The target is a NUDIX domain-containing protein from Sulfitobacter: MNTEDETGFTGAKMALFLGQRLVVILRDDLPGLPFAGQWDLPGGGREGQETLFNCVQRECHEELGLTVLPENVLWKRRFLQENTGDPVWFFVARLRSDASERIVFGDEGQEWRMMEVAEFLRHPKGITAFQDRLRLYFEQMGELPAKKSPRCLKRGKGDEHQEDRVRRGVSPVKSVAPTRPIT

The starting design is a 69-residue minibinder: QDEFRAYHQSRSEEAKRARAALRAFLYGENDGAAADLREALRQLRDEDPDDDIRFFAAYLARFLLDEDQ

Co-folded model of the target and the binder:
């Protein structure tokens, strides 16, 4: 499905739907913590030499006690982290609604909850980069370069700055992920 | 089949209308955006000749608008 280079990534996040609702995690509200007190998605930094999917699967399991399988993944796309330029990935996946009954919260963050997707997308405390990436999923996912050859990335002339004028509202948006990987 | 791709690549006026309504809904552009999206998706689900697009319209209605189909 996705043929982009997955070997150089530094982190991954997942918009995980349990039925029709998104599971979100309220980050700790600590001084100096990036995105403190904001609504985050499951995910975090790469550990060791794990594969991209194993990274995001491990993070979902650590943070929520849920196991996401490859067949649950609806979409994935590579982004460049604005502050570092590091390759990061954003997944969308779906489990049955009763998966919420199996959540075992991993104590990173203040709480978890289920949100309607519209609530998360408009939430003043939602992490903006993840709101933008999830909008992109719903708006343009059939045309994303994640399943195309590197030629989509080779059009880099427009990927970050010059394509701003071609009216891809969110495509030139610099993504802001959580700083350094969280375990 | 890739239903998301079929929906997003369709040139039908109904699909174009649904995509515009979807954008208005996703960005919260007006108070009627959810109702507009619901009607646009209902029209696609009921009327589009492409099975993939009808499936996708029902999927979005369940996913974004809490509708059973």
């Amino acid at each position: 499905m996705n043929t982009e280079d997955e070997t150089g990534f530094t982190g991954a996040k997942m918009a995980l739907f349990l039925g029709q609702r998104l599971v979100v995690i309220l980050r700790d509200d600590l001084p100096g913590l990036p995105f403190a007190g904001q609504w985050d998605l499951p995910g975090g930094g790469r550990e060791g030499q794990e594969t991209l999917f194993n990274c995001v699967q491990r993070e979902c399991h650590e943070e929520l006690g849920l196991t996401v399988l490859p067949e649950n993944v609806l979409w994935k796309r590579r982004f460049l982290q604005e502050n570092t330029g590091d390759p990061v990935w954003f997944f969308v996946a779906r489990l049955r609604s009763d998966a919420s009954e199996r959540i075992v919260f991993g104590d990173e963050g203040q709480e978890w909850r289920m949100m309607e997707v519209a609530e998360f997308l408009r939430h003043p405390k939602g992490i903006t980069a993840f709101q933008d990436r999830l909008r992109l999923y719903f708006e343009q996912m059939g045309e994303l370069p994640a399943k195309k050859s590197p030629r989509c990335l080779k059009r880099g002339k427009g990927d970050e700055h010059q394509e701003d004028r071609v009216r891809r509202g969110v495509s030139p948006v610099k993504s802001v992920a959580p700083t350094r990987p969280i375990t | 089949q890739d239903e998301f791709r079929a929906y997003h690549q369709s040139r039908s006026e109904e699909a174009k209308r649904a995509r515009a309504a979807l954008r208005a809904f996703l960005y919260g552009e007006n108070d009627g955006a959810a109702a507009d999206l619901r009607e646009a998706l209902r029209q696609l689900r009921d009327e589009d000749p492409d099975d993939d697009i009808r499936f996708f319209a029902a999927y979005l209605a369940r996913f974004l608008l809490d509708e059973d189909q």

All structures, and all judgments of whether binding rises, falls or holds, are computed rather than measured.

The first design carries D2->L and L26->Q. Binder loop residue D2 has no lasting target contact, whereas L26, in helix 2, rests against target L121 and F138 and hydrogen-bonds through its backbone to R135. For binding, the pair is predicted to be detrimental. No reliable pose emerges. Polar glutamine may suit this hydrophobic patch poorly, although its effect is not isolated.

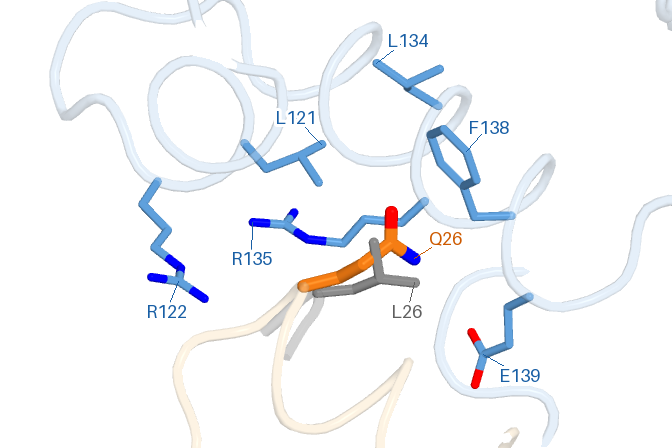
L26->Q is overlaid on the baseline pose near target L121, R135 and F138, with the old side chain gray, the new one orange and target residues blue. In every panel, a dashed line is a polar contact in that particular model; a bond that most other predictions lack is treated as absent in the text.

The next design combines G28->K, F63->T and D66->W. Binder loop residues G28 and D66 graze target R122 and Q20, respectively, while F63, in helix 4, lies against target F17, R94 and F138. Were the binder to adopt these substitutions, the expected result would be a loss of binding. Its placement becomes uncertain, perhaps partly because small, polar threonine cannot replace a ring beside two target phenylalanines.

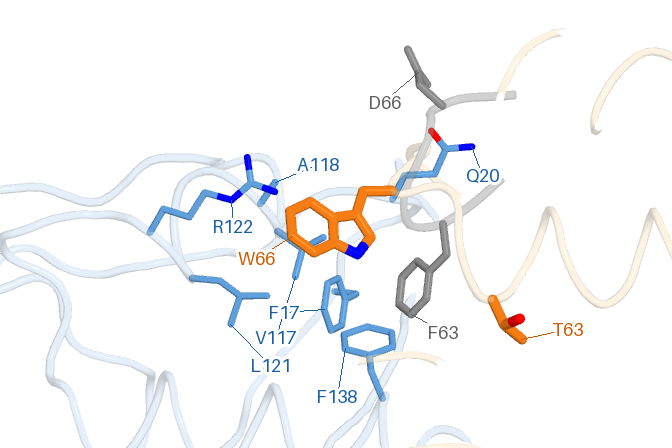
F63->T and D66->W are overlaid on the baseline pose near target F17, Q20 and F138.

Y27->R and F63->Q replace the same phenylalanine and a helix 2 tyrosine that leans on target R135. Together they render the binder less sticky in the prediction, so the starting design remains the baseline. No dependable pose is found. Arginine could repel target R135, and glutamine could forfeit hydrophobic contact.

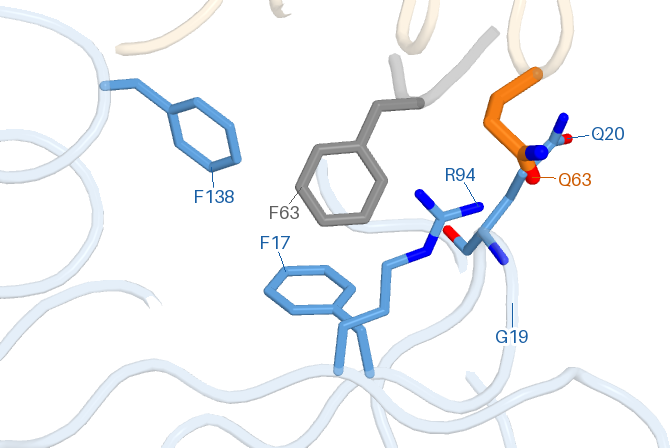
F63->Q is overlaid on the baseline pose near target F17, R94 and F138.

Another design introduces F4->W, D52->E and F56->R. Binder F4, in helix 1, and F56, in helix 4, both touch target M141; D52, also in helix 4, has no regular partner. The set is predicted to be beneficial and becomes the baseline. In a shifted pose, R56 still touches target M141 and hydrogen-bonds to the E143 backbone, while binder A15 and I53 reach target L144. Binder W4 and E52 make no persistent contact, and H8 loses its bond to the target E139 backbone. Arginine plausibly helps by combining a nonpolar stem with a hydrogen-bonding tip, but the credit belongs to the set.

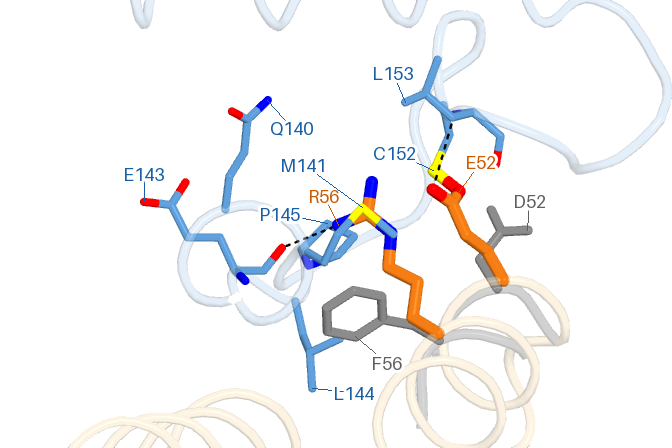
F56->R and D52->E appear near target M141, E143 and L144, with the old binder overlaid on the new pose.

D66->G alters a loop aspartate that now lies near target E116. Were the binder to take it on, modelled binding would improve, and it is carried forward. The pose moves, leaving G66 just brushing target Q20. Relief of repulsion between two negative charges is a likely reason, although glycine's flexibility may contribute.

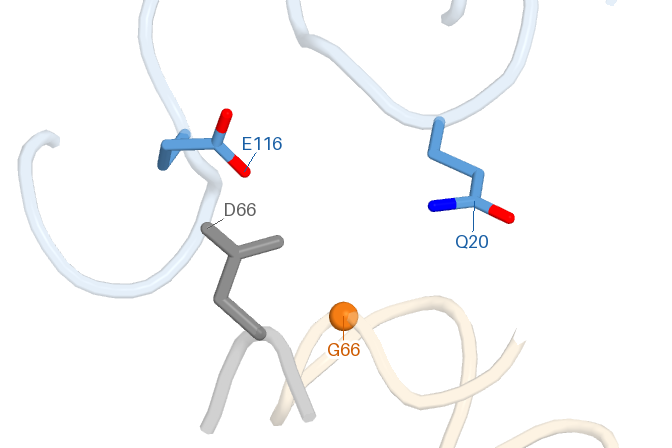
D66->G is shown with target Q20 and E116.

L22->P, L26->V and R56->E are tried together. In helix 2, L22 skims target F138, E139 and G142, and L26 contacts target R135, F138 and E139. Binder R56 touches target M141 and L144 and bonds to the E143 backbone. The substitutions render the binder far less sticky by computation, with no trustworthy pose. Proline may disrupt the helix, valine has less reach than leucine, and glutamate cannot donate arginine's hydrogen bond.

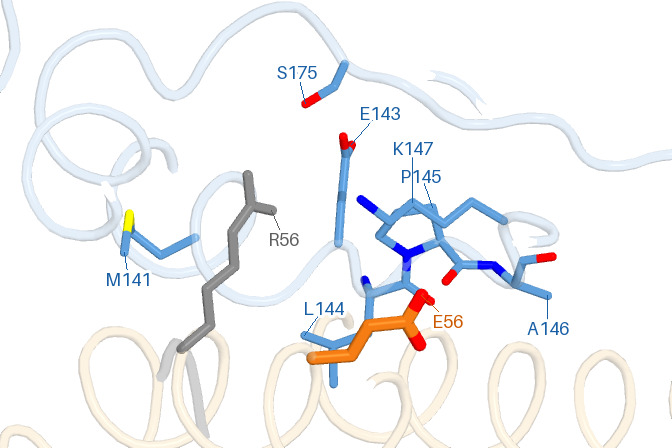
R56->E is overlaid on the baseline pose near target M141, E143 and L144.

The following design carries P49->Y, F55->W and L60->Y. Binder P49, in a loop, and F55, in helix 4, lack stable contacts, while L60 sits against target M141. For binding, the combination is predicted to be strongly detrimental. The complex is not reliably placed. Tyrosine may crowd the interface at position 60, or the other changes may disturb the binder's fold.

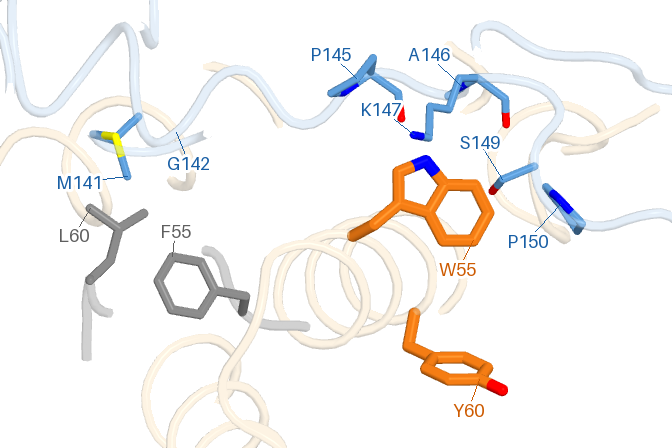
F55->W and L60->Y are overlaid on the baseline pose near target M141, G142 and P145.

E52->D, R56->F and Y59->F all fall in helix 4. Binder E52 touches target R168, R56 engages target M141, E143 and L144, and Y59 lies against target M141 and Y137, hydrogen-bonding to the latter. Were the binder to accept all three, a large loss of binding would be expected. No convincing pose results. Removing two hydrogen-bonding groups at once may be responsible, since D52 and F56 were both tolerated in the starting design.

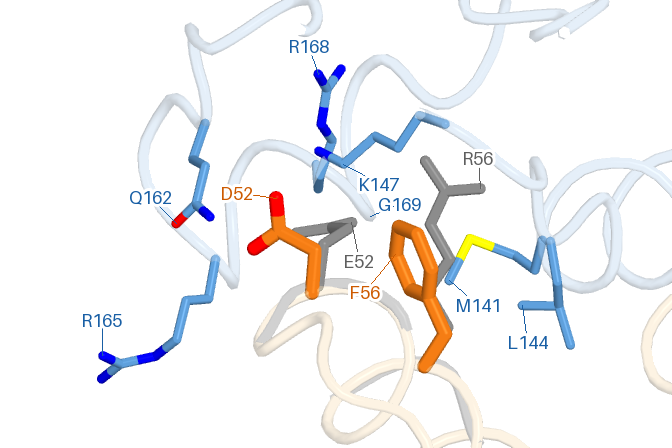
R56->F and E52->D are overlaid on the baseline pose near target M141, L144 and R168.

Next come R19->W and F63->M. Binder R19, in helix 2, scarcely reaches target G142, and F63 still meets target F17, R94 and F138. The pair renders the binder far stickier in the prediction and joins the baseline. W19 lies over target G142 and E143, while M63 keeps the phenylalanine's partners and adds target Q20. As the pose adjusts, binder L22 settles against target G142, and binder Y27 touches and hydrogen-bonds to target E139. Tryptophan probably covers more surface, and methionine, unlike threonine or glutamine, keeps position 63 hydrophobic, but their contributions cannot be separated.

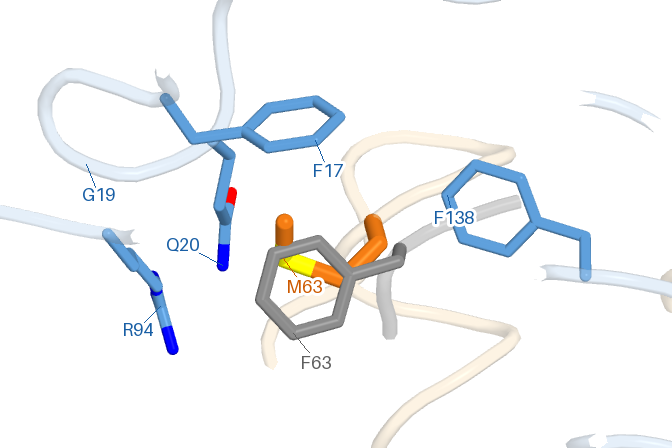
F63->M is shown among target F17, Q20, R94 and F138.

A34->D changes a helix 3 alanine with no sustained target contact. For binding, it is computed to be strongly detrimental. The pose becomes uncertain, and the contacts offer no explanation.

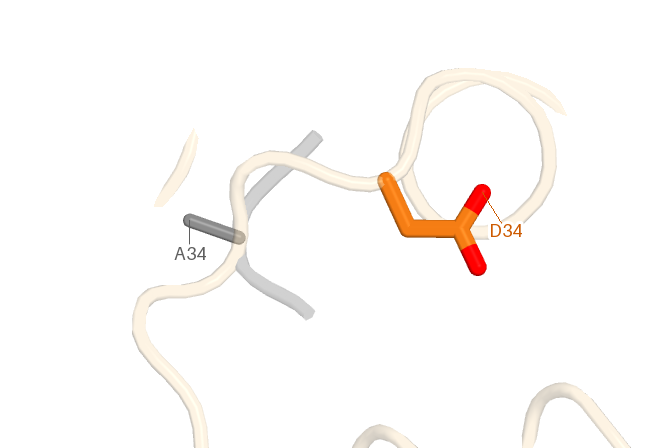
A34->D is overlaid on the baseline pose, with no target residue close enough to draw.

H8->N replaces a helix 1 histidine that no longer holds the target. Were the binder to adopt it, predicted binding would hardly change, so the baseline stands. Asparagine also finds no partner, which probably explains the tolerance.

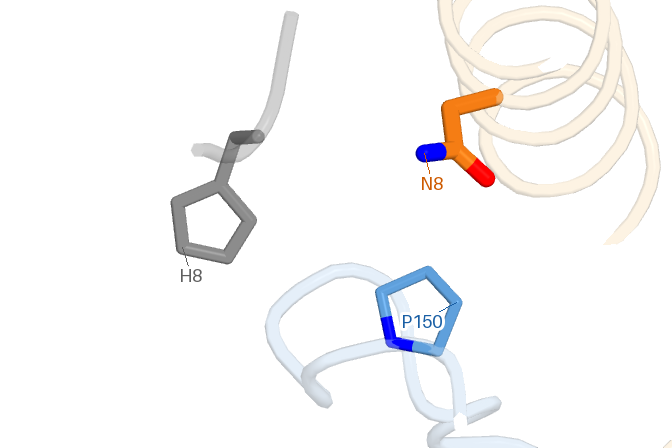
H8->N appears near target P150, with the old binder overlaid on the new pose.

A related design combines E3->S, Y7->F and H8->N near the binder's N-terminus, where none of the three keeps a target contact. These leave the modelled binder about as sticky as before and are not retained. In a shifted pose, binder F7 gains target E143 while binder L22 leaves target G142, changes that may offset each other.

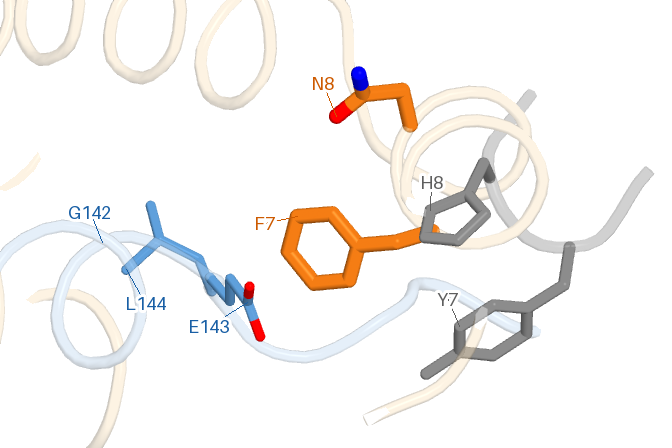
Y7->F and H8->N appear near target G142, E143 and L144, with the old binder overlaid on the new pose.

A34->D is then paired with D51->P, in helix 4; neither original residue consistently touches the target. The pair is predicted to be strongly detrimental. Although D34 forms a salt bridge with target R122, the pose shifts and binder L22 loses target G142. Proline might strain the backbone, but A34->D fares badly without it.

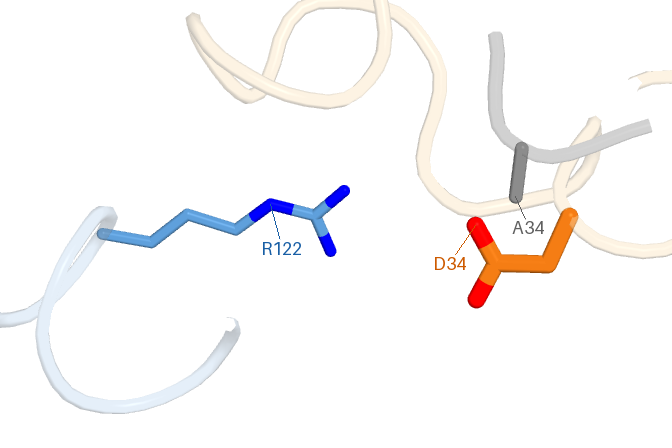
A34->D is shown beside target R122.

A58->S affects a helix 4 alanine without a target partner. Were the binder to take it on, essentially no change in binding would be expected, and the baseline is kept. S58 also stays unengaged. The pose moves so that binder R11 meets target P145 while binder Y59 stops packing against target Y137, possibly an even exchange.

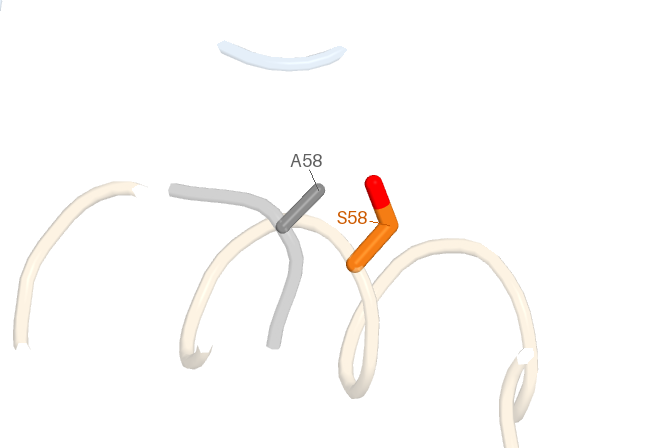
A58->S is shown with no target residue close enough to draw.

Another design joins A34->D to F55->E, at two positions lacking steady contacts. Together they render the binder no more or less sticky in the prediction and are not adopted. D34 again bridges to target R122, E55 finds no partner, and the shifted pose costs binder Y59 its packing against target Y137. These contacts do not explain why A34->D is tolerated here.

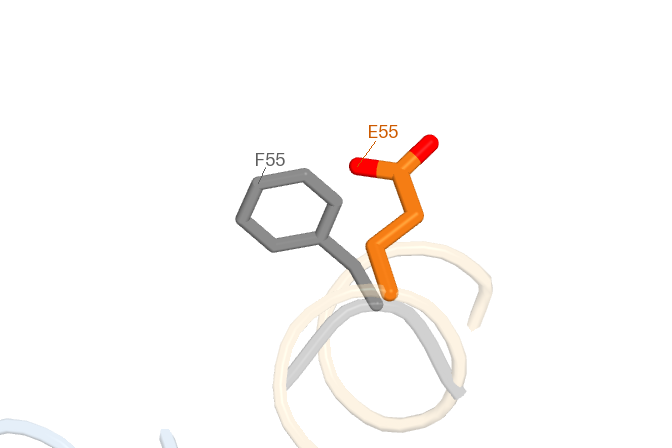
F55->E appears with the old binder overlaid on the new pose and no target residue close enough to draw.

The best design overall, predicted to bind far better than the start, carries F4->W, R19->W, D52->E, F56->R, F63->M and D66->G: QDEWRAYHQSRSEEAKRAWAALRAFLYGENDGAAADLREALRQLRDEDPDDEIRFRAAYLARMLLGEDQ

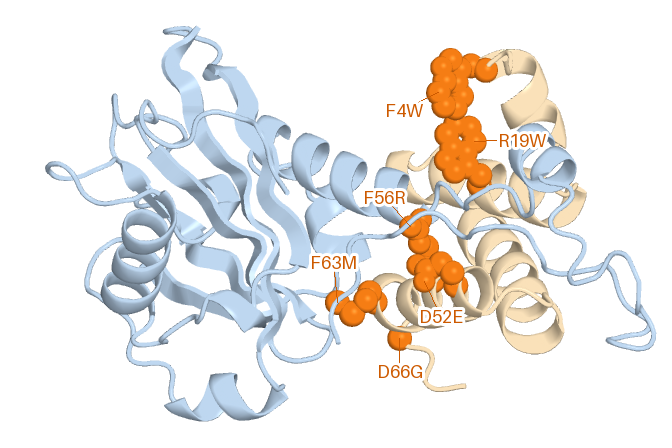
The final complex shows the target in pale blue and the binder in pale orange, with substituted side chains as orange spheres.

The predictions favor an interface carried by binder helices 2 and 4, and model it with confidence. In helix 2, they favor large hydrophobic side chains: W19 and L22 over target G142, F25 on target A118, and L26 on target F138. The backbones of binder F25 and L26 bond to target R122 and R135, respectively, while target E139 takes a salt bridge from binder R23 and a hydrogen bond from Y27.

In helix 4, they favor nonpolar L60, M63 and L64 around target F138, with I53 against target L144 and P145 and E52 alongside. Side chains that both pack and hydrogen-bond complete this face, R56 reaching the target E143 backbone and Y59 reaching target Y137.

The predictions disfavor a negative charge at binder position 66 and show no benefit from aspartate at 34, even with its salt bridge. Less certainly, because the substitutions came in groups, they argue against polar residues at 26 and 63, proline at 22, a bulky ring at 60, and the loss of hydrogen-bond donors at 56 and 59.